Substitutions in an antibody against HigB

The target is the mRNA interferase HigB from Endozoicomonas: MHIIAKKKFVEATQKHPRYADAIMETYQVLSKGSFTDTHVLQRIFKSLERFRYDKDAYIIDISGNHMRLIGIFYFKSQKVFIKHIVDHKEYDQIIKRCRKGGKL

The starting antibody Fv, numbered sequentially along each chain: VH: EVQLQQSGPELVKPGASVKISCKASGYNFIVSSMNWVKQSHGKNLEWIGLIAPVFDETRYNQKFKGKATLTVDKSSRTAYMELLSLTSEDSAVYYCARFVSEPSLKDVWGAGTTVTVSS VL: DIQMTQTTSSLSASLGDRVTISCRASQDISDYLHWYQQKPDGTVNLLIFYASNLYSGVPSRFSGSGSGTDYSLTISNLEQEDIATYFCQQLKSIPFTFGGGTKLEIK

Predicted starting complex, target first:
Amino acid sequence: MHIIAKKKFVEATQKHPRYADAIMETYQVLSKGSFTDTHVLQRIFKSLERFRYDKDAYIIDISGNHMRLIGIFYFKSQKVFIKHIVDHKEYDQIIKRCRKGGKL
Amino acid sequence: EVQLQQSGPELVKPGASVKISCKASGYNFIVSSMNWVKQSHGKNLEWIGLIAPVFDETRYNQKFKGKATLTVDKSSRTAYMELLSLTSEDSAVYYCARFVSEPSLKDVWGAGTTVTVSS
Amino acid sequence: DIQMTQTTSSLSASLGDRVTISCRASQDISDYLHWYQQKPDGTVNLLIFYASNLYSGVPSRFSGSGSGTDYSLTISNLEQEDIATYFCQQLKSIPFTFGGGTKLEIK
Repeated sequence: MHIIAKKKFVEATQKHPRYADAIMETYQVLSKGSFTDTHVLQRIFKSLERFRYDKDAYIIDISGNHMRLIGIFYFKSQKVFIKHIVDHKEYDQIIKRCRKGGKL
Repeated sequence: EVQLQQSGPELVKPGASVKISCKASGYNFIVSSMNWVKQSHGKNLEWIGLIAPVFDETRYNQKFKGKATLTVDKSSRTAYMELLSLTSEDSAVYYCARFVSEPSLKDVWGAGTTVTVSS
Repeated sequence: DIQMTQTTSSLSASLGDRVTISCRASQDISDYLHWYQQKPDGTVNLLIFYASNLYSGVPSRFSGSGSGTDYSLTISNLEQEDIATYFCQQLKSIPFTFGGGTKLEIK
């Protein structure tokens, strides 16, 4: 898929050095792969979940449950817009914001 | 077995350039950062920078910007460091290294490449 | 840049002793600290990662402790093979700086 943007992954590896290899591996798999729908994507990323507050947004766990990627997936155009790559603490803040109608 | 195999010693003249290599085996080279470290006088260790092959991205210690250039050949799983405009201060042992980031991963250092700059 | 200070540059001890090597960071590094052993032949081995985790294959007489800015490596039951220089390194932020090293000799 075409990843928009790679910079999000780069920044996440700098902020979370402990999980850098896992973040890099997730980038490689997404960038090299073609995923026609959510079922194909879930075969590779078994943790795939829908993000409750946006119909096109999905969540992928990185390094078990230590990190989460939230992205907007356009399967027909094979594009993914990376919104967040965050730990649990940051993820909870994002959920709290979105529950109140805030932006993703 | 995880290994980093470095090129042999280099004797070079001031003002010249040198390119040293680090061939990786036994792990996923593409999704692991390769670090470079300088050791002066058998004592001081200085981090030079890293290259992240999957991103085609380099990060440098500000001290080594303009001195060192980091590259990779993904197909041969080989990292390179080029040192420019050599002076006697560049005489050192240079290591490539993979630092551990997660318990299941291996920390590995190359054996080092001695660079000697002499007039 | 985060400065790493090992105030003891050399240390002499007897076989069987317990020694402690200190490392201090100029700011909080949140346990992002590794301890390395460099043998006289130049070989570099990881001993402790993330302040307190024993690396696979390292003898249990090595241990790491500390938090924040102050960290220590402890070697119990000192053995002849422990003749080496010991370095700390922070991995919190680039540049990933090293301490000046502590050379350990057996008298």

Nothing here was tested in a lab, so every structure and every change in binding is a prediction.

1. If only better binders make the cut, does S to E at VH position 101 qualify? No, predicted binding falls sharply. This CDR-H3 serine just grazes the target's P17, R18 and D21, and with glutamate there the complex cannot be reliably modelled. A negative charge beside D21 is a likely cause.

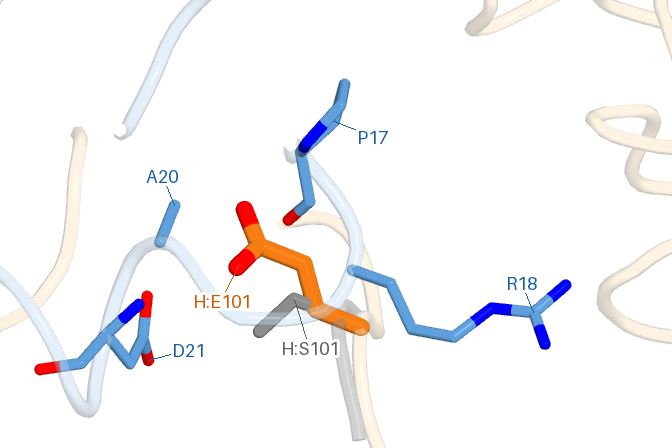
S to E at VH 101 is laid onto the earlier pose near P17, R18 and D21, with the old side chain gray, the new one orange and the target blue. In every panel, a dashed line is a polar contact in that particular model; some don't hold up in repeat predictions, and the text doesn't count them.

2. Does a candidate with E to N at VH position 102 and P to D at VH 103 outperform the incumbent? Yes, it is predicted to, and it takes over. In CDR-H3, VH E102 only brushed the target and VH P103 made no lasting contact. The asparagine lies against R18 and Y19 and forms a backbone-to-backbone hydrogen bond with R18, the aspartate meets A22, and both hydrogen-bond to S63. Around D21, VH S104 gains contact while VH S32 and VH L105 lose it. Short polar side chains seem to fit here, though neither substitution can be credited alone.

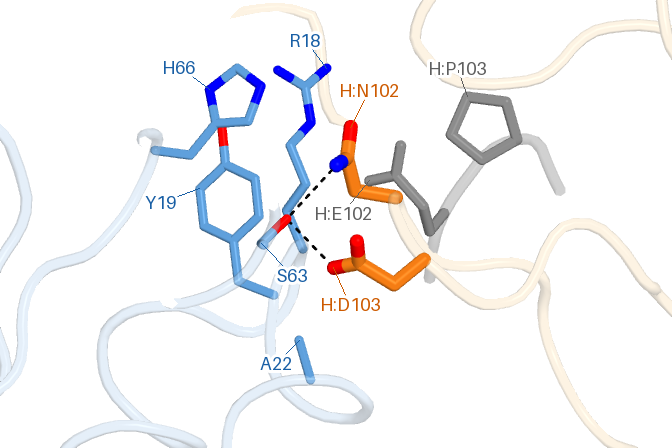
E to N at VH 102 and P to D at VH 103 appear with R18, Y19, A22 and S63.

3. Is the binder improved by V to H at VH position 31 with Y to E at VL position 50? It appears not; predicted binding is far worse, with no dependable structure. The CDR-H1 valine rested on the helix bearing M24, E25 and Q28, and the CDR-L2 tyrosine on R18. Losing either snug contact could be responsible.

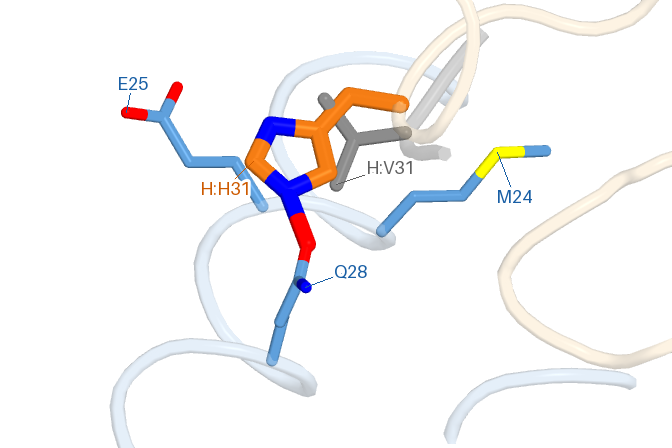
V to H at VH 31 is shown beside M24, E25 and Q28.

4. Do N to I at VH position 28 and R to E at VH 59 make the cut? They don't; computed binding drops steeply, and the antibody's placement becomes uncertain. VH N28 in CDR-H1 only skimmed the target's Q28, whereas VH R59 in CDR-H2 lay against Q14. That makes the charge reversal the likelier culprit, although it is not isolated.

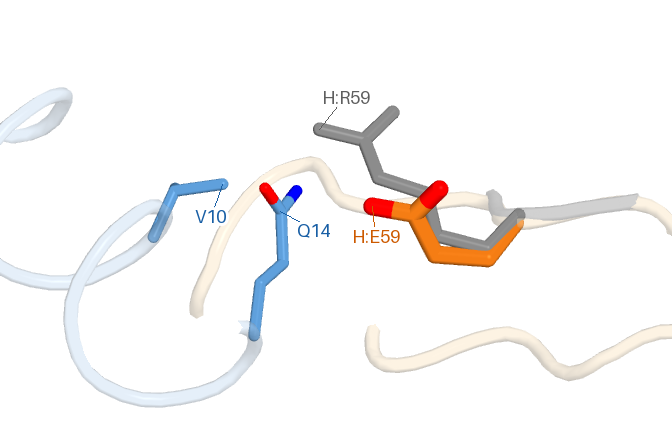
R to E at VH 59 is laid onto the earlier pose near V10 and Q14.

5. Does S to D at VH position 101 with S to T at VH 104 beat the incumbent? No, it is predicted to fall far short, and no convincing complex emerges. Both serines were hydrogen-bonded to D21. As in the first candidate, an acid at VH 101 probably repels that aspartate, and threonine's extra methyl may add crowding.

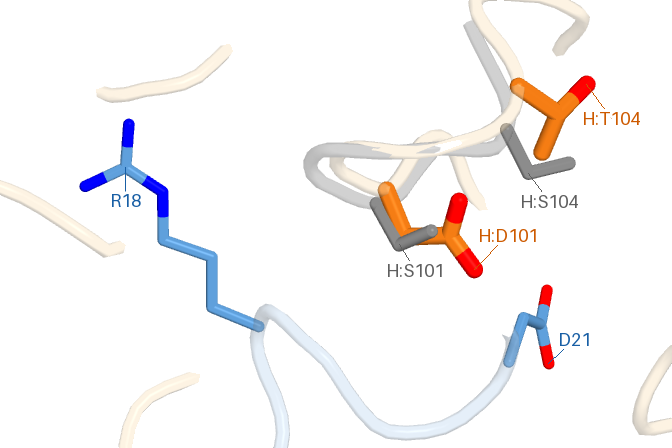
S to D at VH 101 and S to T at VH 104 appear with R18 and D21.

6. Does L to I at VL position 91 improve the binder? It appears not; predicted binding hardly changes. Either side chain at this CDR-L3 position only grazes P17, so swapping isomers probably matters little. VH S101 settles against D21, to no evident benefit.

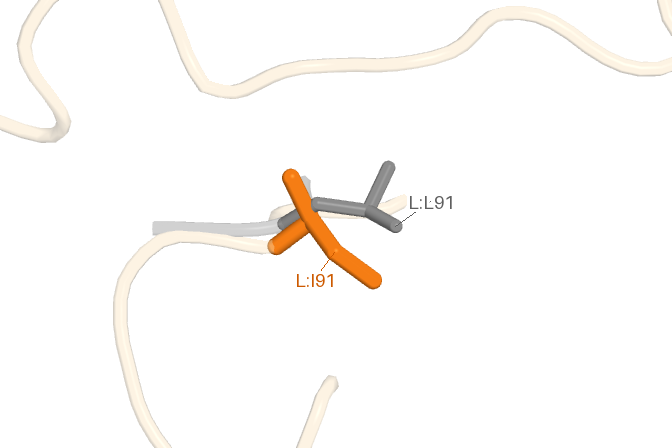
L to I at VL 91 is shown with no target residue close enough to draw.

7. Does F to L at VH position 55 qualify as a gain? It doesn't; modelled binding is flat. The CDR-H2 phenylalanine nestles among K6, F9, V10, T13, M24 and Y27, with its backbone hydrogen-bonded to K6. Leucine keeps all of this except T13, and VH D56 gains a salt bridge to K6. This largely hydrophobic patch apparently does not require an aromatic ring, but the incumbent keeps its phenylalanine.

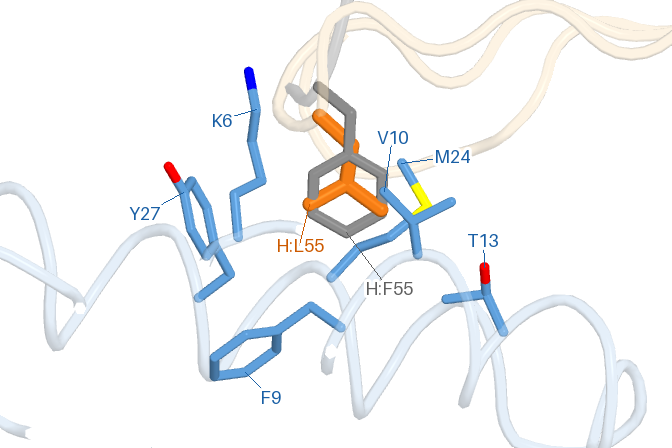
F to L at VH 55 is shown among K6, F9, V10, T13, M24 and Y27.

8. Does V to I at VH position 100 with S to N at VH 101 outperform the incumbent? Yes, predicted binding rises, and both are carried forward. Neither residue at VH 100 holds a contact with the target. The asparagine keeps serine's hydrogen bond to D21 and also lies against D21 and R18, while VH S32 recovers its own bond to D21. A neutral amide plausibly adds reach without repulsion, though isoleucine may help by shaping the loop.

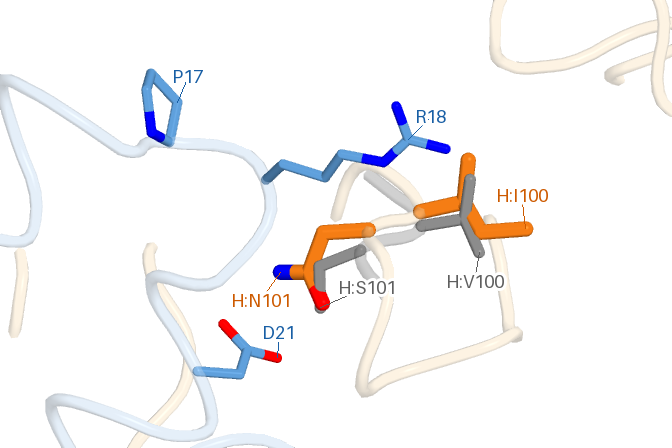
V to I at VH 100 and S to N at VH 101 appear with P17, R18 and D21.

9. Is the binder improved by V to Y at VH position 31 and S to H at VH 32? It appears not; computed binding worsens greatly. Tyrosine keeps valine's contacts with E25 and Q28 but leaves M24. Histidine hydrogen-bonds to D21 as serine did and presses against it, yet the salt bridge from VH R98 to D21 disappears. Two rings may be more than this stretch of CDR-H1 can fit.

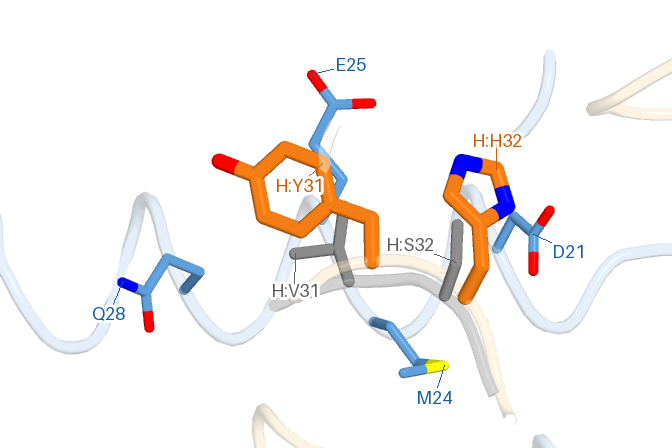
V to Y at VH 31 and S to H at VH 32 appear with D21, M24, E25 and Q28.

10. Do F to N at VH position 55 and R to Y at VH 59 earn a place? They don't; predicted binding plunges, leaving no trustworthy structure. Unlike leucine, polar asparagine is probably a poor match for the patch around F9, V10 and M24. The candidate also gives up the arginine that hydrogen-bonded to Q14, so the blame may be shared.

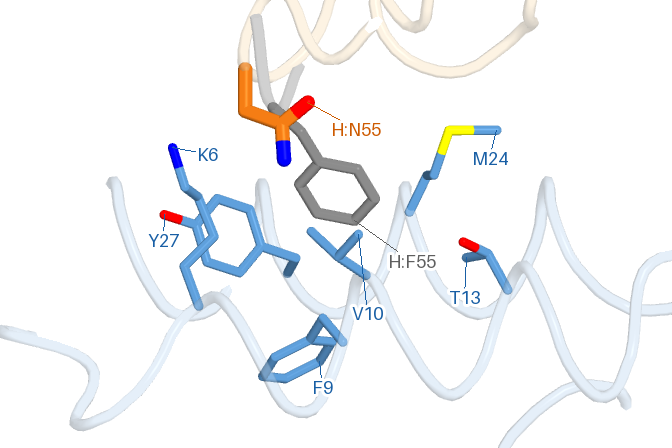
F to N at VH 55 is laid onto the earlier pose among K6, F9, V10, T13, M24 and Y27.

11. Does V to R at VH position 31 with L to M at VL position 91 beat the incumbent? No, it underperforms in the prediction. Arginine gains a salt bridge to E25 and a hydrogen bond to Q28, but loses valine's contact with M24, and both VH S32 and VH S104 let go of their hydrogen bonds to D21. Methionine, like leucine, scarcely reaches P17. The new polar contacts seem not to repay the losses.

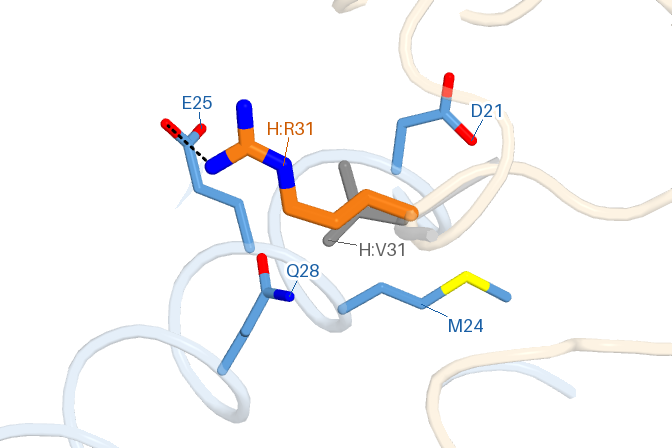
V to R at VH 31 is shown with D21, M24, E25 and Q28.

12. Do N to T at VH position 101 and D to I at VH 103 improve the binder? It appears not; modelled binding is much weaker. Threonine holds D21 but lacks asparagine's contact with R18. Isoleucine still touches S63, but leaves A22 and has no polar side chain to replace aspartate's hydrogen bond. VH N102 loses its bond to S63 too, suggesting that these neighbors work together.

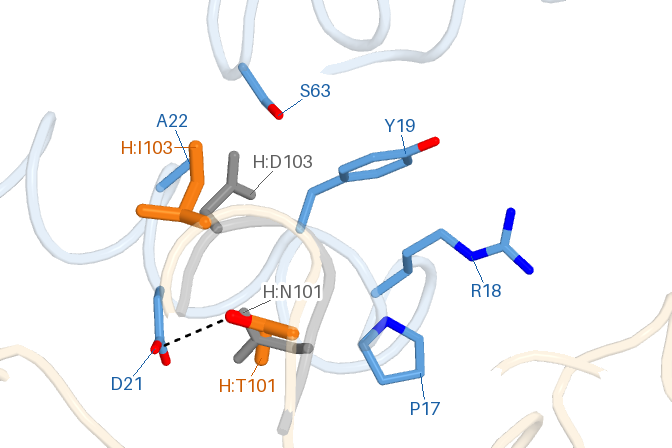
N to T at VH 101 and D to I at VH 103 appear with R18, D21, A22 and S63.

13. Does Y to D at VL position 32 make the cut? It does; predicted binding goes up, and this candidate becomes the incumbent. The CDR-L1 tyrosine simply leaned on R18, whereas aspartate forms a salt bridge with it. VL S30 adds a backbone hydrogen bond to R18, and VH A52 comes to rest on M24. This lone substitution owns the gain, most likely by pairing opposite charges.

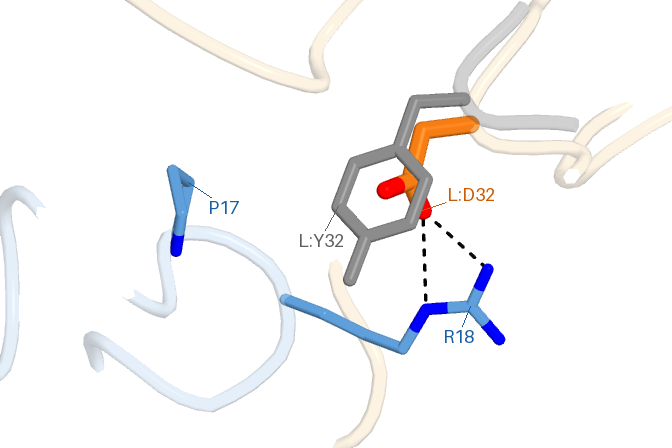
Y to D at VL 32 is shown beside P17 and R18.

14. Does F to Y at VH position 55 with S to G at VH 104 outperform the incumbent? No, it is predicted to do far worse, and the binding arrangement is unresolved. One hydroxyl is added at the hydrophobic patch, where it may be hard to bury, and another that hydrogen-bonded to D21 is removed. Glycine could also loosen CDR-H3.

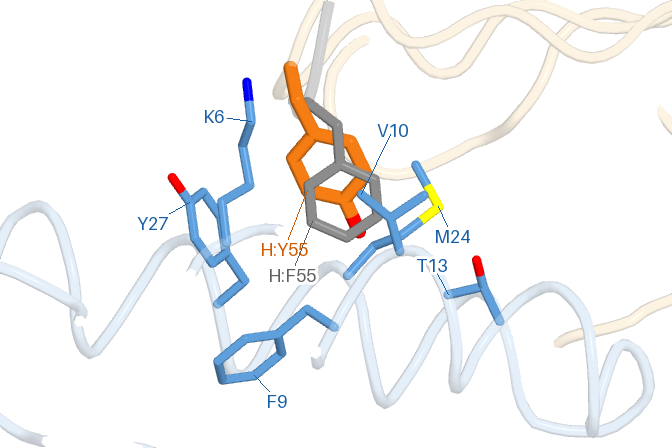
F to Y at VH 55 is laid onto the earlier pose among K6, F9, V10, T13, M24 and Y27.

15. Is the binder improved by D to W at VH position 103 and S to Y at VH 104? It appears not; predicted binding worsens. Tryptophan spreads beyond A22 and S63 to D21 and E25, trading a hydrogen bond with S63 for one with E25. Tyrosine only skims D21, which serine had bonded to. VH N101 leaves R18 and VH N102 loses its bond to S63, so the added bulk seems to unsettle the loop.

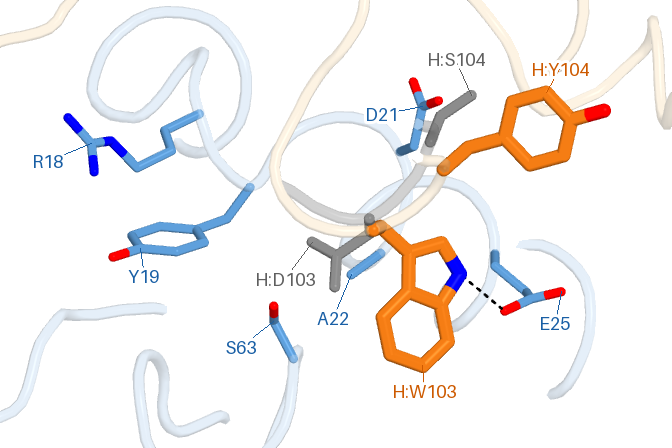
D to W at VH 103 and S to Y at VH 104 appear with D21, A22, E25 and S63.

16. Do D to E at VH position 103 and F to Y at VL position 96 qualify? They don't; computed binding falls a long way. Glutamate keeps A22 and the hydrogen bond to S63, but brings its charge against D21. VH N101 sits less closely on D21, VH S104 loses its bond there, and VH N102 switches a hydrogen bond from S63 to Y19. In CDR-L3, tyrosine only brushes P17, where phenylalanine sat firmly. Either conservative substitution could be at fault.

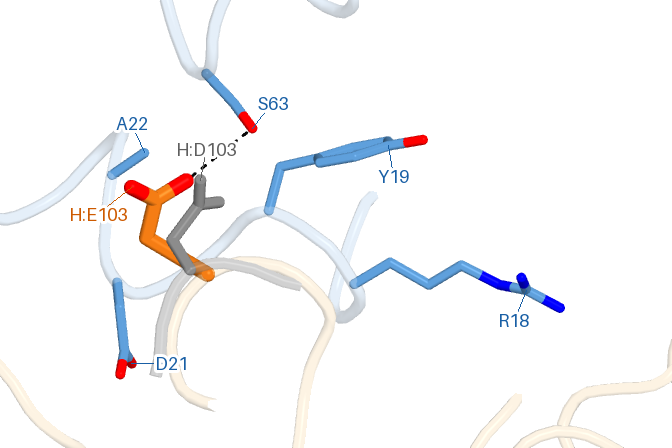
D to E at VH 103 is shown with R18, Y19, D21, A22 and S63.

The best design is candidate 13, predicted to bind far better than the start. It carries VH I100, N101, N102 and D103, plus VL D32: VH: EVQLQQSGPELVKPGASVKISCKASGYNFIVSSMNWVKQSHGKNLEWIGLIAPVFDETRYNQKFKGKATLTVDKSSRTAYMELLSLTSEDSAVYYCARFINNDSLKDVWGAGTTVTVSS VL: DIQMTQTTSSLSASLGDRVTISCRASQDISDDLHWYQQKPDGTVNLLIFYASNLYSGVPSRFSGSGSGTDYSLTISNLEQEDIATYFCQQLKSIPFTFGGGTKLEIK

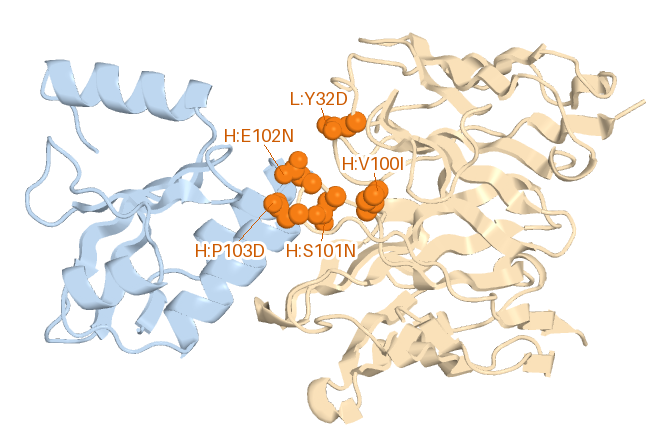
The final complex shows the target in pale blue, the binder in pale orange and the side chains that differ from the start as orange spheres.

The predictions favor a hydrophobic side chain at VH 55, phenylalanine or leucine, against the patch around the target's F9, V10, M24 and Y27. Nearby, valines at VH 31 and VH 54 cover M24 and Q28, and VH R59 meets Q14. The target's D21 is best served by the positive VH R98 and by small neutral hydrogen-bond donors: VH S32, N101 and S104. VH N102 and D103 supply short polar side chains for S63. The target's R18 favors an aspartate at VL 32, with VL Y50 alongside and VL F96 on neighboring P17.

The predictions argue against an acid at VH 101, beside D21. With less certainty, since these substitutions came in pairs, they also disfavor larger side chains at VH 31, 32, 103 and 104, polar groups at VH 55, and replacing VH R59. New contacts are not expected to help when they cost the existing bonds to D21 and S63.